Q: The target is a bacterial BON domain-containing protein: MLREDFFIQSNVRRILVRSHIDYSELTFGTVRGVVYLQGRLKILGAYSHGASIEDEELGARTLRSLELKIRGIPGVVDIKFQLVNWKKEKGQWTPTEKKE

The starting minibinder is: SQQDKNIAAAFAAANKIFAKVDAAPGDDDLDFDDIEDDAQDLASALAKVKDAPDELYSAVFKLLDKLLKKATNPEFTEKFEAMDDKIVKTFKSQ

In silico complex, binder last:
């Protein structure tokens, strides 16, 4: 692991811990300044029985906020989202799974 | 050499924490106060290593990411942030 990638990782970790998300099924890594987020990104307090449009909007806002914060880390070249429960199409975040 | 001994001590401190995390079958079985004490020892060992090898950065990164996944409530996340900050600052001071 490059030394710079380690410090990018430390900033990503700090952002995640403060983002009010369930990161228990989320994996992240940095390779030469490219940040990868993989797995499931769950929004705390948003996913309930009978999930609503408000929960989807909260999740999309959270993902956009994460994207902006991570891009702001010195040395970050790009972000690759490889989530199983969210997809980004035409700049919009939508869930791929409504209920598990 | 002393550098080799310092590197070995840092790996040993990290592996002690790994062993405790791996031995805890559930999230509630992990004693974060005990882990905090071990993280302090790890930070002290890291402070003695000059020009840490890439393998040590990788081991510490893996450890911190594993601990993040165990920090599932506000009390644990606060303790994790303190441990993470101390370890990262120690590397930055190199």
């Amino acid at each position: 692991m490059l030394r710079e990638d380690f410090f990018i990782q430390s900033n990503v970790r700090r952002i995640l811990v403060r983002s009010h998300i369930d990161y228990s099924e989320l994996t992240f890594g940095t390779v030469r300044g490219v940040v990868y987020l993989q797995g499931r990104l769950k929004i705390l307090g948003a996913y309930s029985h009978g999930a609503s449009i408000e929960d989807e909007e909260l999740g999309a806002r959270t993902l956009r906020s994460l994207e902006l914060k991570i891009r702001g880390i010195p040395g970050v070249v790009d972000i690759k989202f490889q989530l199983v429960n969210w997809k980004k199409e035409k700049g919009q975040w939508t869930p791929t799974e409504k209920k598990e | 050499s002393q550098q080799d001994k310092n590197i070995a001590a840092a790996f040993a401190a990290a592996n002690k924490i790994f062993a405790k995390v791996d031995a805890a079958p559930g999230d509630d079985d992990l004693d974060f106060d005990d882990i905090e004490d071990d993280a302090q020892d790890l930070a002290s060992a890291l402070a003695k290593v000059k020009d840490a090898p890439d393998e040590l950065y990788s081991a510490v990164f893996k450890l911190l990411d594993k601990l993040l996944k165990k920090a599932t409530n506000p009390e644990f996340t606060e303790k994790f942030e303190a441990m993470d900050d101390k370890i990262v600052k120690t590397f930055k001071s190199q």

A: The structures and binding effects described here, however plausible, are computed predictions and have not been measured.

Q: What do D54W, F80L, V88F and Q94W do in the first round?

A: Predicted binding is greatly reduced, and no reliable pose remains. In the parent sequence, helix 4 rests F80 against the target's R13 and V17, and V88 against its F6, F7 and S10, while the binder's D54 and Q94 contribute little contact. Phenylalanine may crowd position 88, but no swap is isolated.

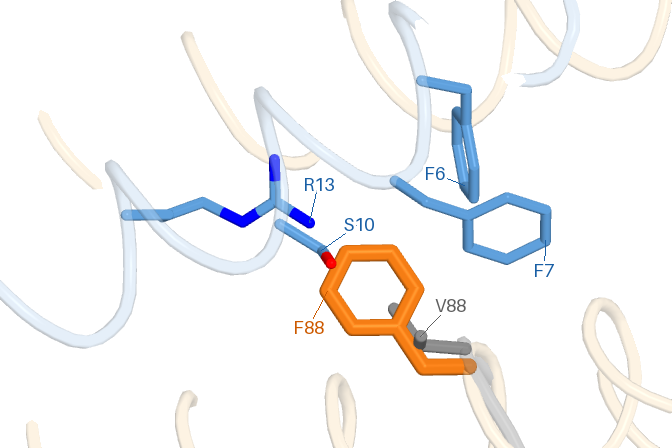
V88F overlaid on the parent pose near target F6, F7, S10 and R13, with the old side chain gray, the new one orange and target residues blue. Each close-up shows one of several predicted models, with close polar atoms joined by dashes; the discussion ignores those that don't recur across predictions.

Q: What about Y57Q with V60W?

A: The pair is expected to hurt badly, leaving the placement uncertain. Both parent residues lie in helix 3 and touch the target's F6, and Y57 also hydrogen-bonds to its R3. Losing a ring or adding bulk could each disturb that fit.

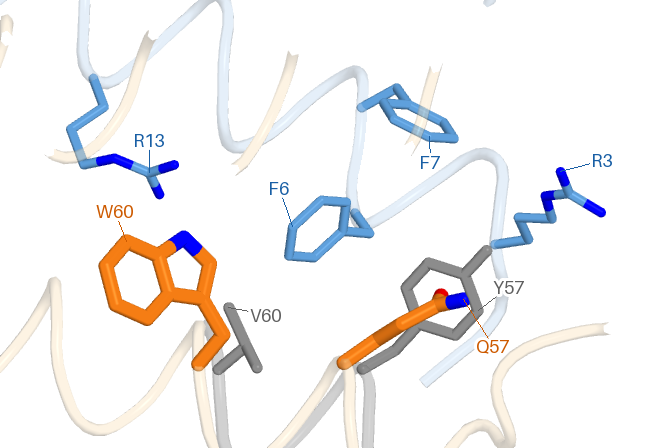
Y57Q and V60W overlaid on the parent pose near target R3, F6 and F7.

Q: And K69G with F91L?

A: This comes out far behind in the prediction, without a dependable pose. K69, in helix 3, hydrogen-bonds to the target's T27 and L26 backbone; F91, in helix 4, lies against its F6 and F7. Glycine removes the bonding side chain and tends to weaken helices, though either swap could be responsible.

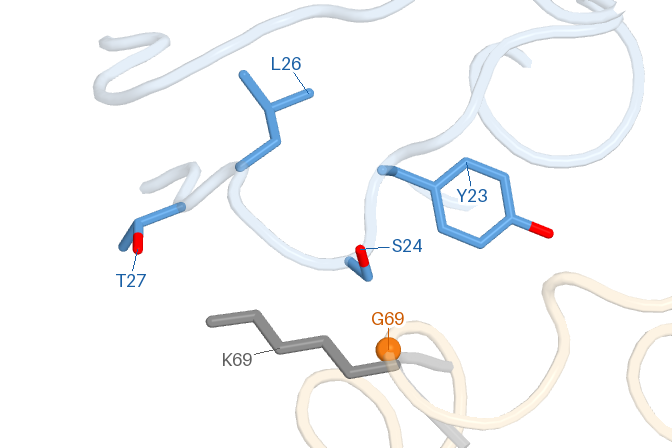
K69G beside target Y23, S24, L26 and T27.

Q: How do L64D and D84W fare?

A: They are predicted to bind worse. The salt bridge to the target's R13 moves from binder position 84 to D64 in helix 3, while W84 touches target F6. The binder gains contacts at the target's M1 and L2 but loses some at L26 and V17, apparently a poor trade.

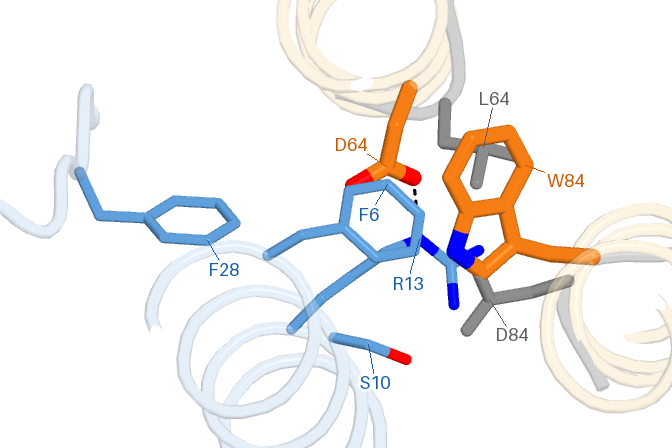
D84W and L64D with target F6, S10, R13 and F28.

Q: What happens with S58D, D65T, L68M and D84E?

A: Predicted binding is improved, and this becomes the parent sequence. In helix 3, D58 keeps the hydrogen bond to the target's M1 backbone and adds packing, T65 settles against its F28, and flexible M68 reaches its L16 while retaining R13, V17, Y23 and F28. In helix 4, the longer E84 lies along target R13 and keeps the salt bridge. The fit seems closer, but the swaps share the credit.

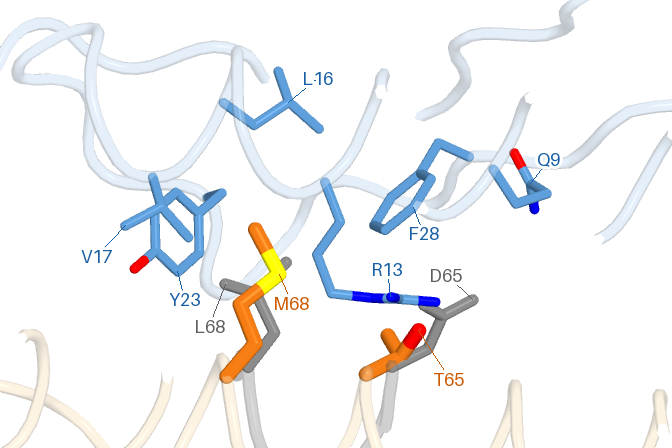
L68M and D65T among target R13, L16, V17, Y23 and F28.

Q: What does L64Q do alone?

A: It is expected to hurt greatly, and the pose becomes unreliable. The binder's L64 lies against the target's R13. Arginine has a greasy stem beneath its charged tip, which leucine probably suits better than glutamine does.

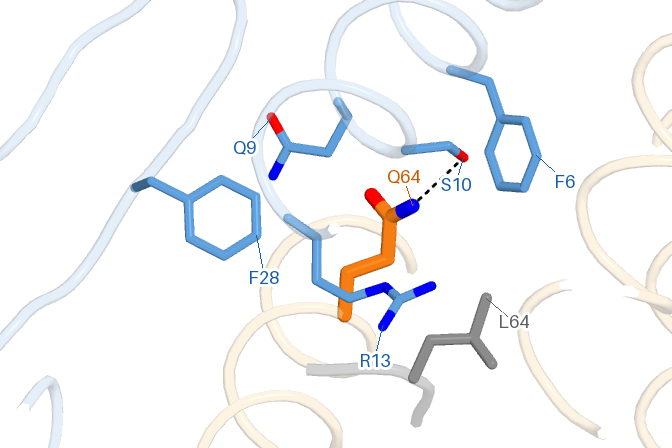
L64Q near target F6, Q9, R13 and F28.

Q: How about Y57W and M68F?

A: Predicted binding is sharply reduced. W57 reaches the target's F7 but loses the hydrogen bond to its R3, while F68 touches the same residues as methionine. The binder's D54 and D58 lose contacts with target M1. Despite new contacts at target R3 and S10, the larger rings may seat the helix less well.

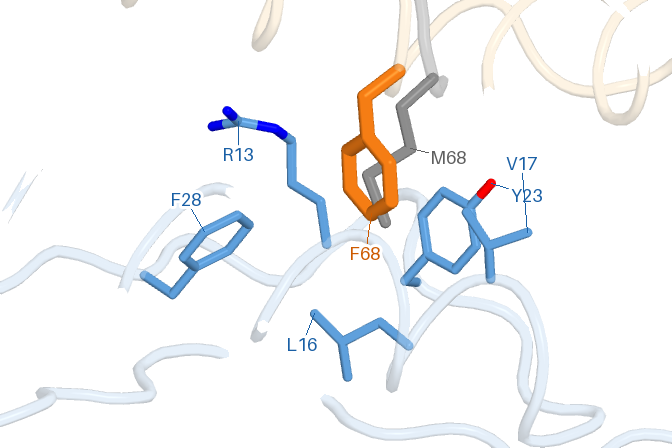
M68F among target R13, L16, V17, Y23 and F28.

Q: And E84W by itself?

A: It falls far behind in the prediction, with no trustworthy pose. Tryptophan cannot replace glutamate's salt bridge to the target's R13. The earlier W84 variant does hold a pose, perhaps because its D64 supplies a substitute acid.

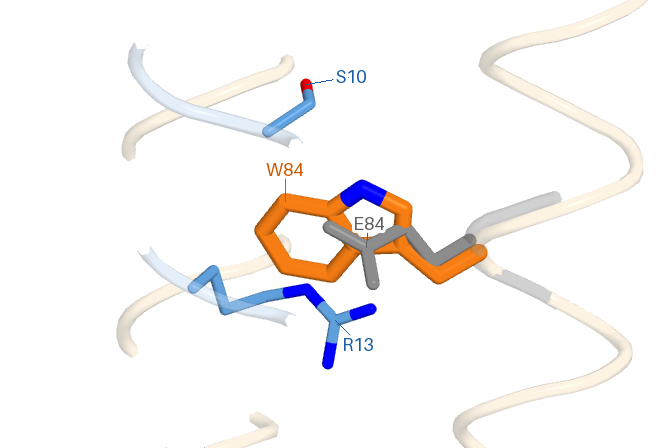
E84W beside target S10 and R13.

Q: What comes of M68A with E84Y?

A: The design is predicted to bind much worse and has no clear placement. Alanine is too short to fill methionine's space by the target's V17, Y23 and F28, and tyrosine removes the charge facing its R13. Either could be costly.

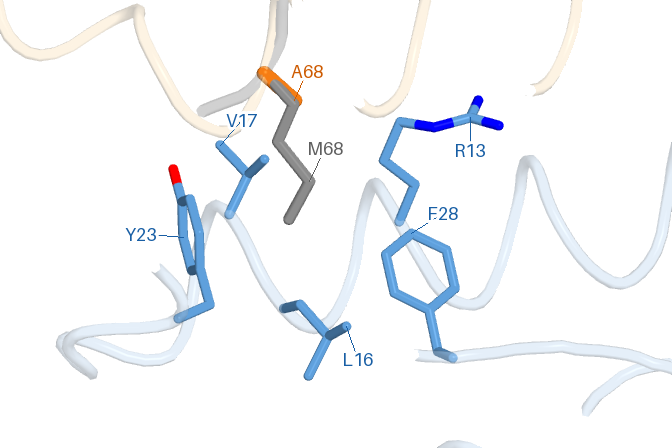
M68A overlaid on the parent pose near target R13, V17, Y23 and F28.

Q: Next are F61Y, M68N, E84D and F91A.

A: Predicted binding is reduced by a wide margin. Y61, in helix 3, adds a hydrogen bond to the target's F28 backbone. However, N68 loses target L16, V17 and F28, A91 loses target F6 and R3, and D84 keeps only its salt bridge. The lost packing plausibly outweighs the new bond.

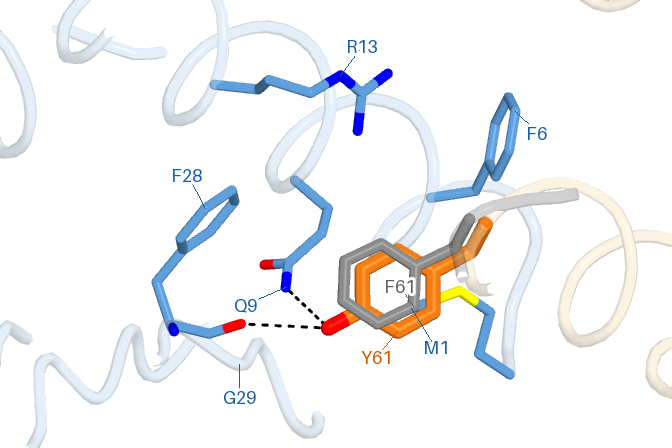
F61Y with target M1, F6, Q9 and F28.

Q: What about F91L alone?

A: It comes out ahead in the prediction and is carried forward. Leucine keeps the packing on the target's F6 and F7 and the backbone hydrogen bond to its R3. Elsewhere, binder T65 gains a hydrogen bond to target R13, while binder F80 loses touch with it. These contacts don't clearly explain the gain, but they make K69G the likelier culprit in the earlier pairing, albeit on a different parent.

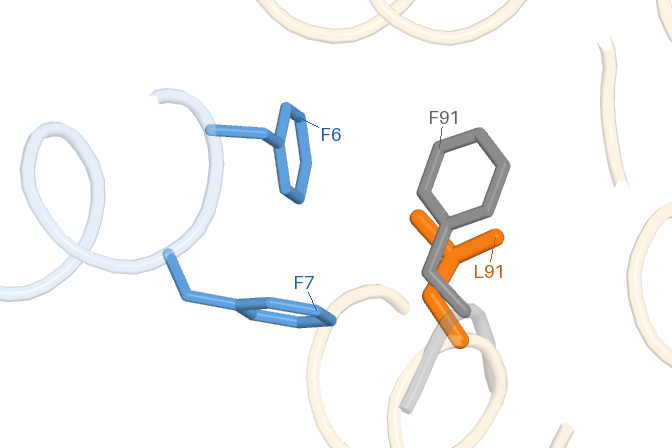
F91L beside target F6 and F7.

Q: How does Y57A do?

A: Predicted binding is heavily reduced, and the pose shifts. Alanine only grazes the target's R3 and leaves its F6, while the binder's D54 and D58 lose their hydrogen bonds to target M1. Tyrosine seems to anchor this end of helix 3.

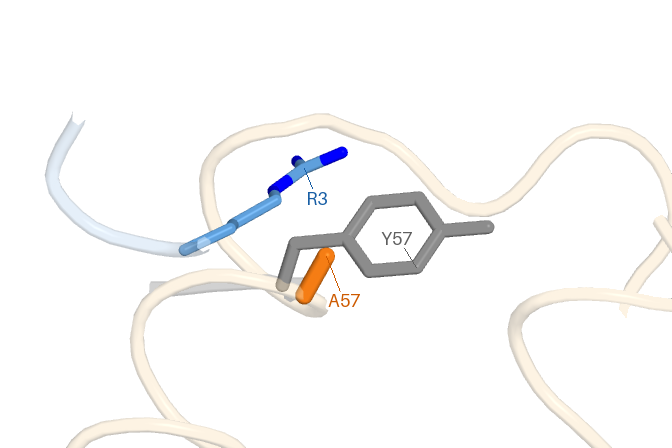
Y57A beside target R3, with the old binder overlaid on the new pose.

Q: And M68Q with E81R?

A: Together they are expected to hurt considerably. Q68 hydrogen-bonds to the target's R13 but gives up its L16, V17, Y23 and F28. In helix 4, R81 loses glutamate's packing on target V17 and salt bridge to R18, where like charges probably repel.

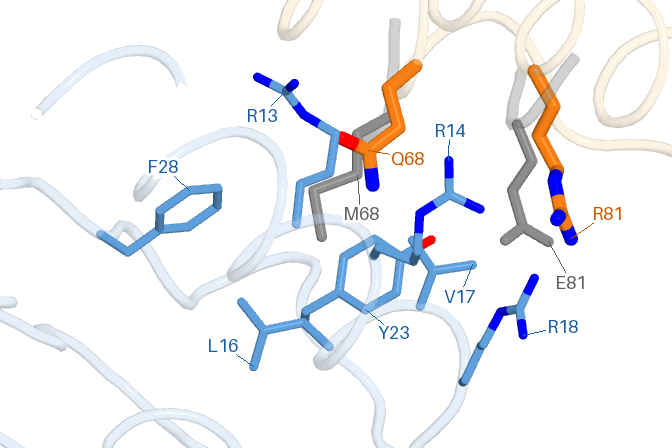
M68Q and E81R near target R13, V17, R18, Y23 and F28.

Q: What follows from D54I, Y57D, M68V and E81I?

A: This set is predicted to bind far worse, with no settled pose. It removes the ring beside the target's R3 and F6, shortens the side chain facing its Y23 and F28, and drops the acid paired with its R18. Binder D54 bonds to target M1 through the backbone, so that swap is harder to judge.

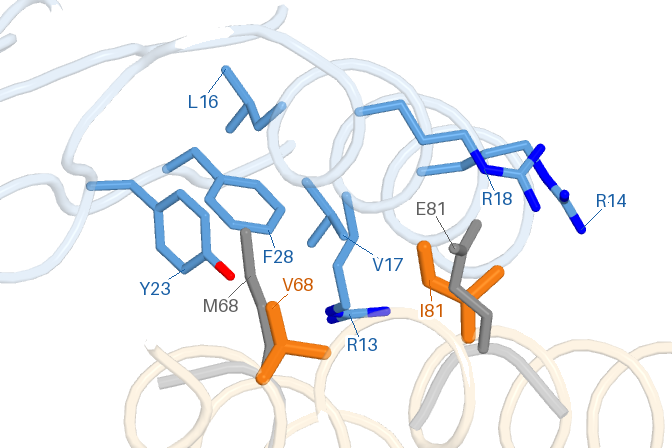
M68V and E81I near target V17, R18, Y23 and F28.

Q: What about D54E, V60D, L64K and E84R?

A: Predicted binding is again greatly reduced, and the placement is uncertain. D60 puts a charge where valine meets the target's F6, while K64 and R84 put positive charges where the parent meets its R13. Repulsion is plausible, though untested separately.

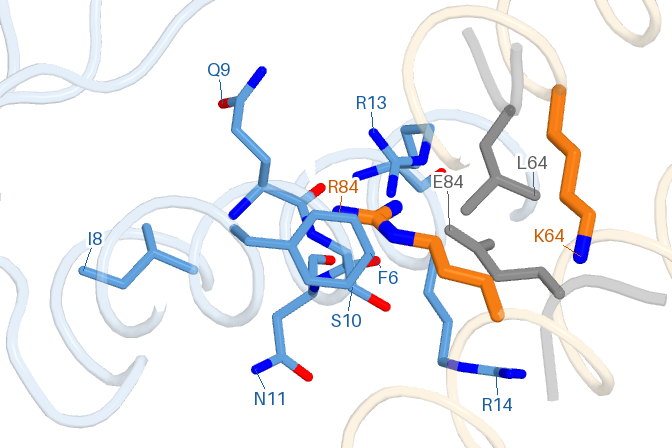
L64K and E84R overlaid on the parent pose near target F6, S10, R13 and R14.

Q: How do Y57F and D58G compare with the parent?

A: They come out behind in the prediction. F57 still lies against the target's R3 and F6 but lacks the hydroxyl for bonding to R3, and G58 all but loses target M1. The ring may preserve the pose while the missing hydrogen bonds weaken it.

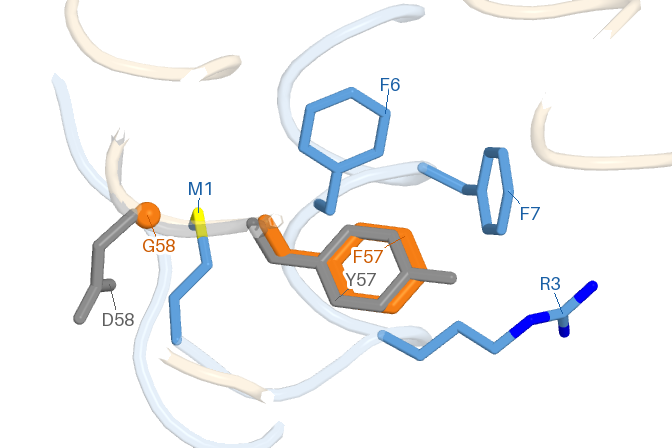
Y57F and D58G with target M1, R3 and F6.

Q: And F61D with E78R?

A: The pair is expected to help and is kept. D61 retains phenylalanine's contacts with the target's M1, F6 and Q9, adding a hydrogen bond to Q9 and a salt bridge to R13. Binder E84 gains a hydrogen bond to target S10, while M68 loses target L16. Position 78, in helix 4, has no lasting target contact before or after, so D61 is the likelier contributor, though it is not isolated.

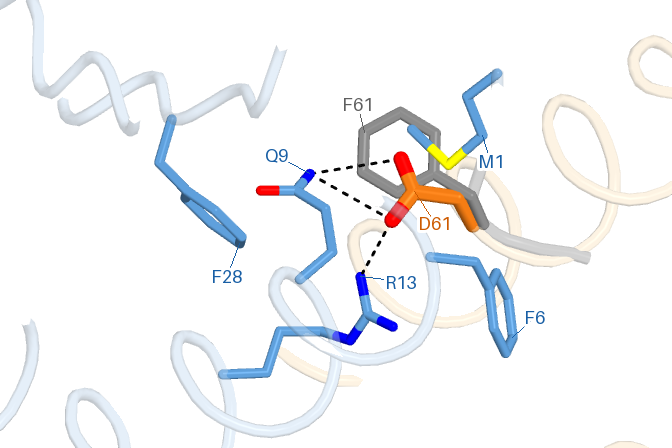
F61D with target M1, F6, Q9 and R13.

Q: Which design is best overall?

A: That last one, which carries S58D, F61D, D65T, L68M, E78R, D84E and F91L. It has a confidently modelled interface and is predicted to bind far better than the start.

Its sequence is: SQQDKNIAAAFAAANKIFAKVDAAPGDDDLDFDDIEDDAQDLASALAKVKDAPDELYDAVDKLLTKLMKKATNPEFTRKFEAMEDKIVKTLKSQ

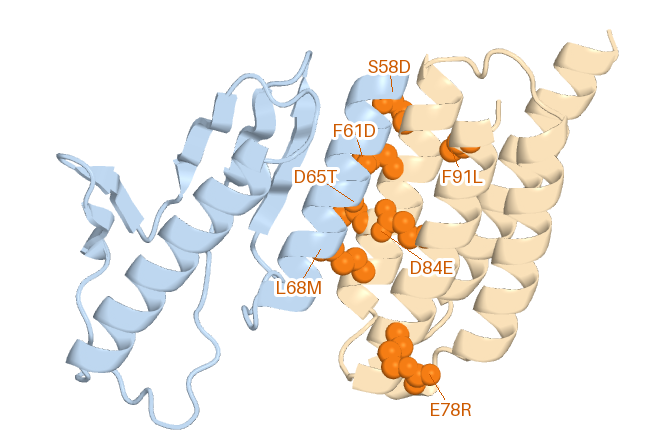
The final complex, with the target pale blue, the binder pale orange and side chains that differ from the start as orange spheres.

Q: What does this target want from a binder?

A: The predictions favor acids facing its arginines: binder D61 and E84 at R13, E81 at R18 and D85 at R14. They favor moderately sized nonpolar side chains alongside, with V60, L64, V88 and L91 covering the target's F6 and F7, and M68 spanning its V17, Y23 and F28. Binder Y57 supplies both a ring and a hydrogen bond at target R3, while D58, T65 and K69 bond to the target's M1, R13 and L26, respectively.

They disfavor removing the ring at binder position 57, glutamine at 64 and tryptophan at 84. On evidence from combined swaps only, they also disfavor short or polar residues at 68, glycine at 58 or 69, extra bulk near the target's F6 and F7, and positive charges facing its R13 or R18.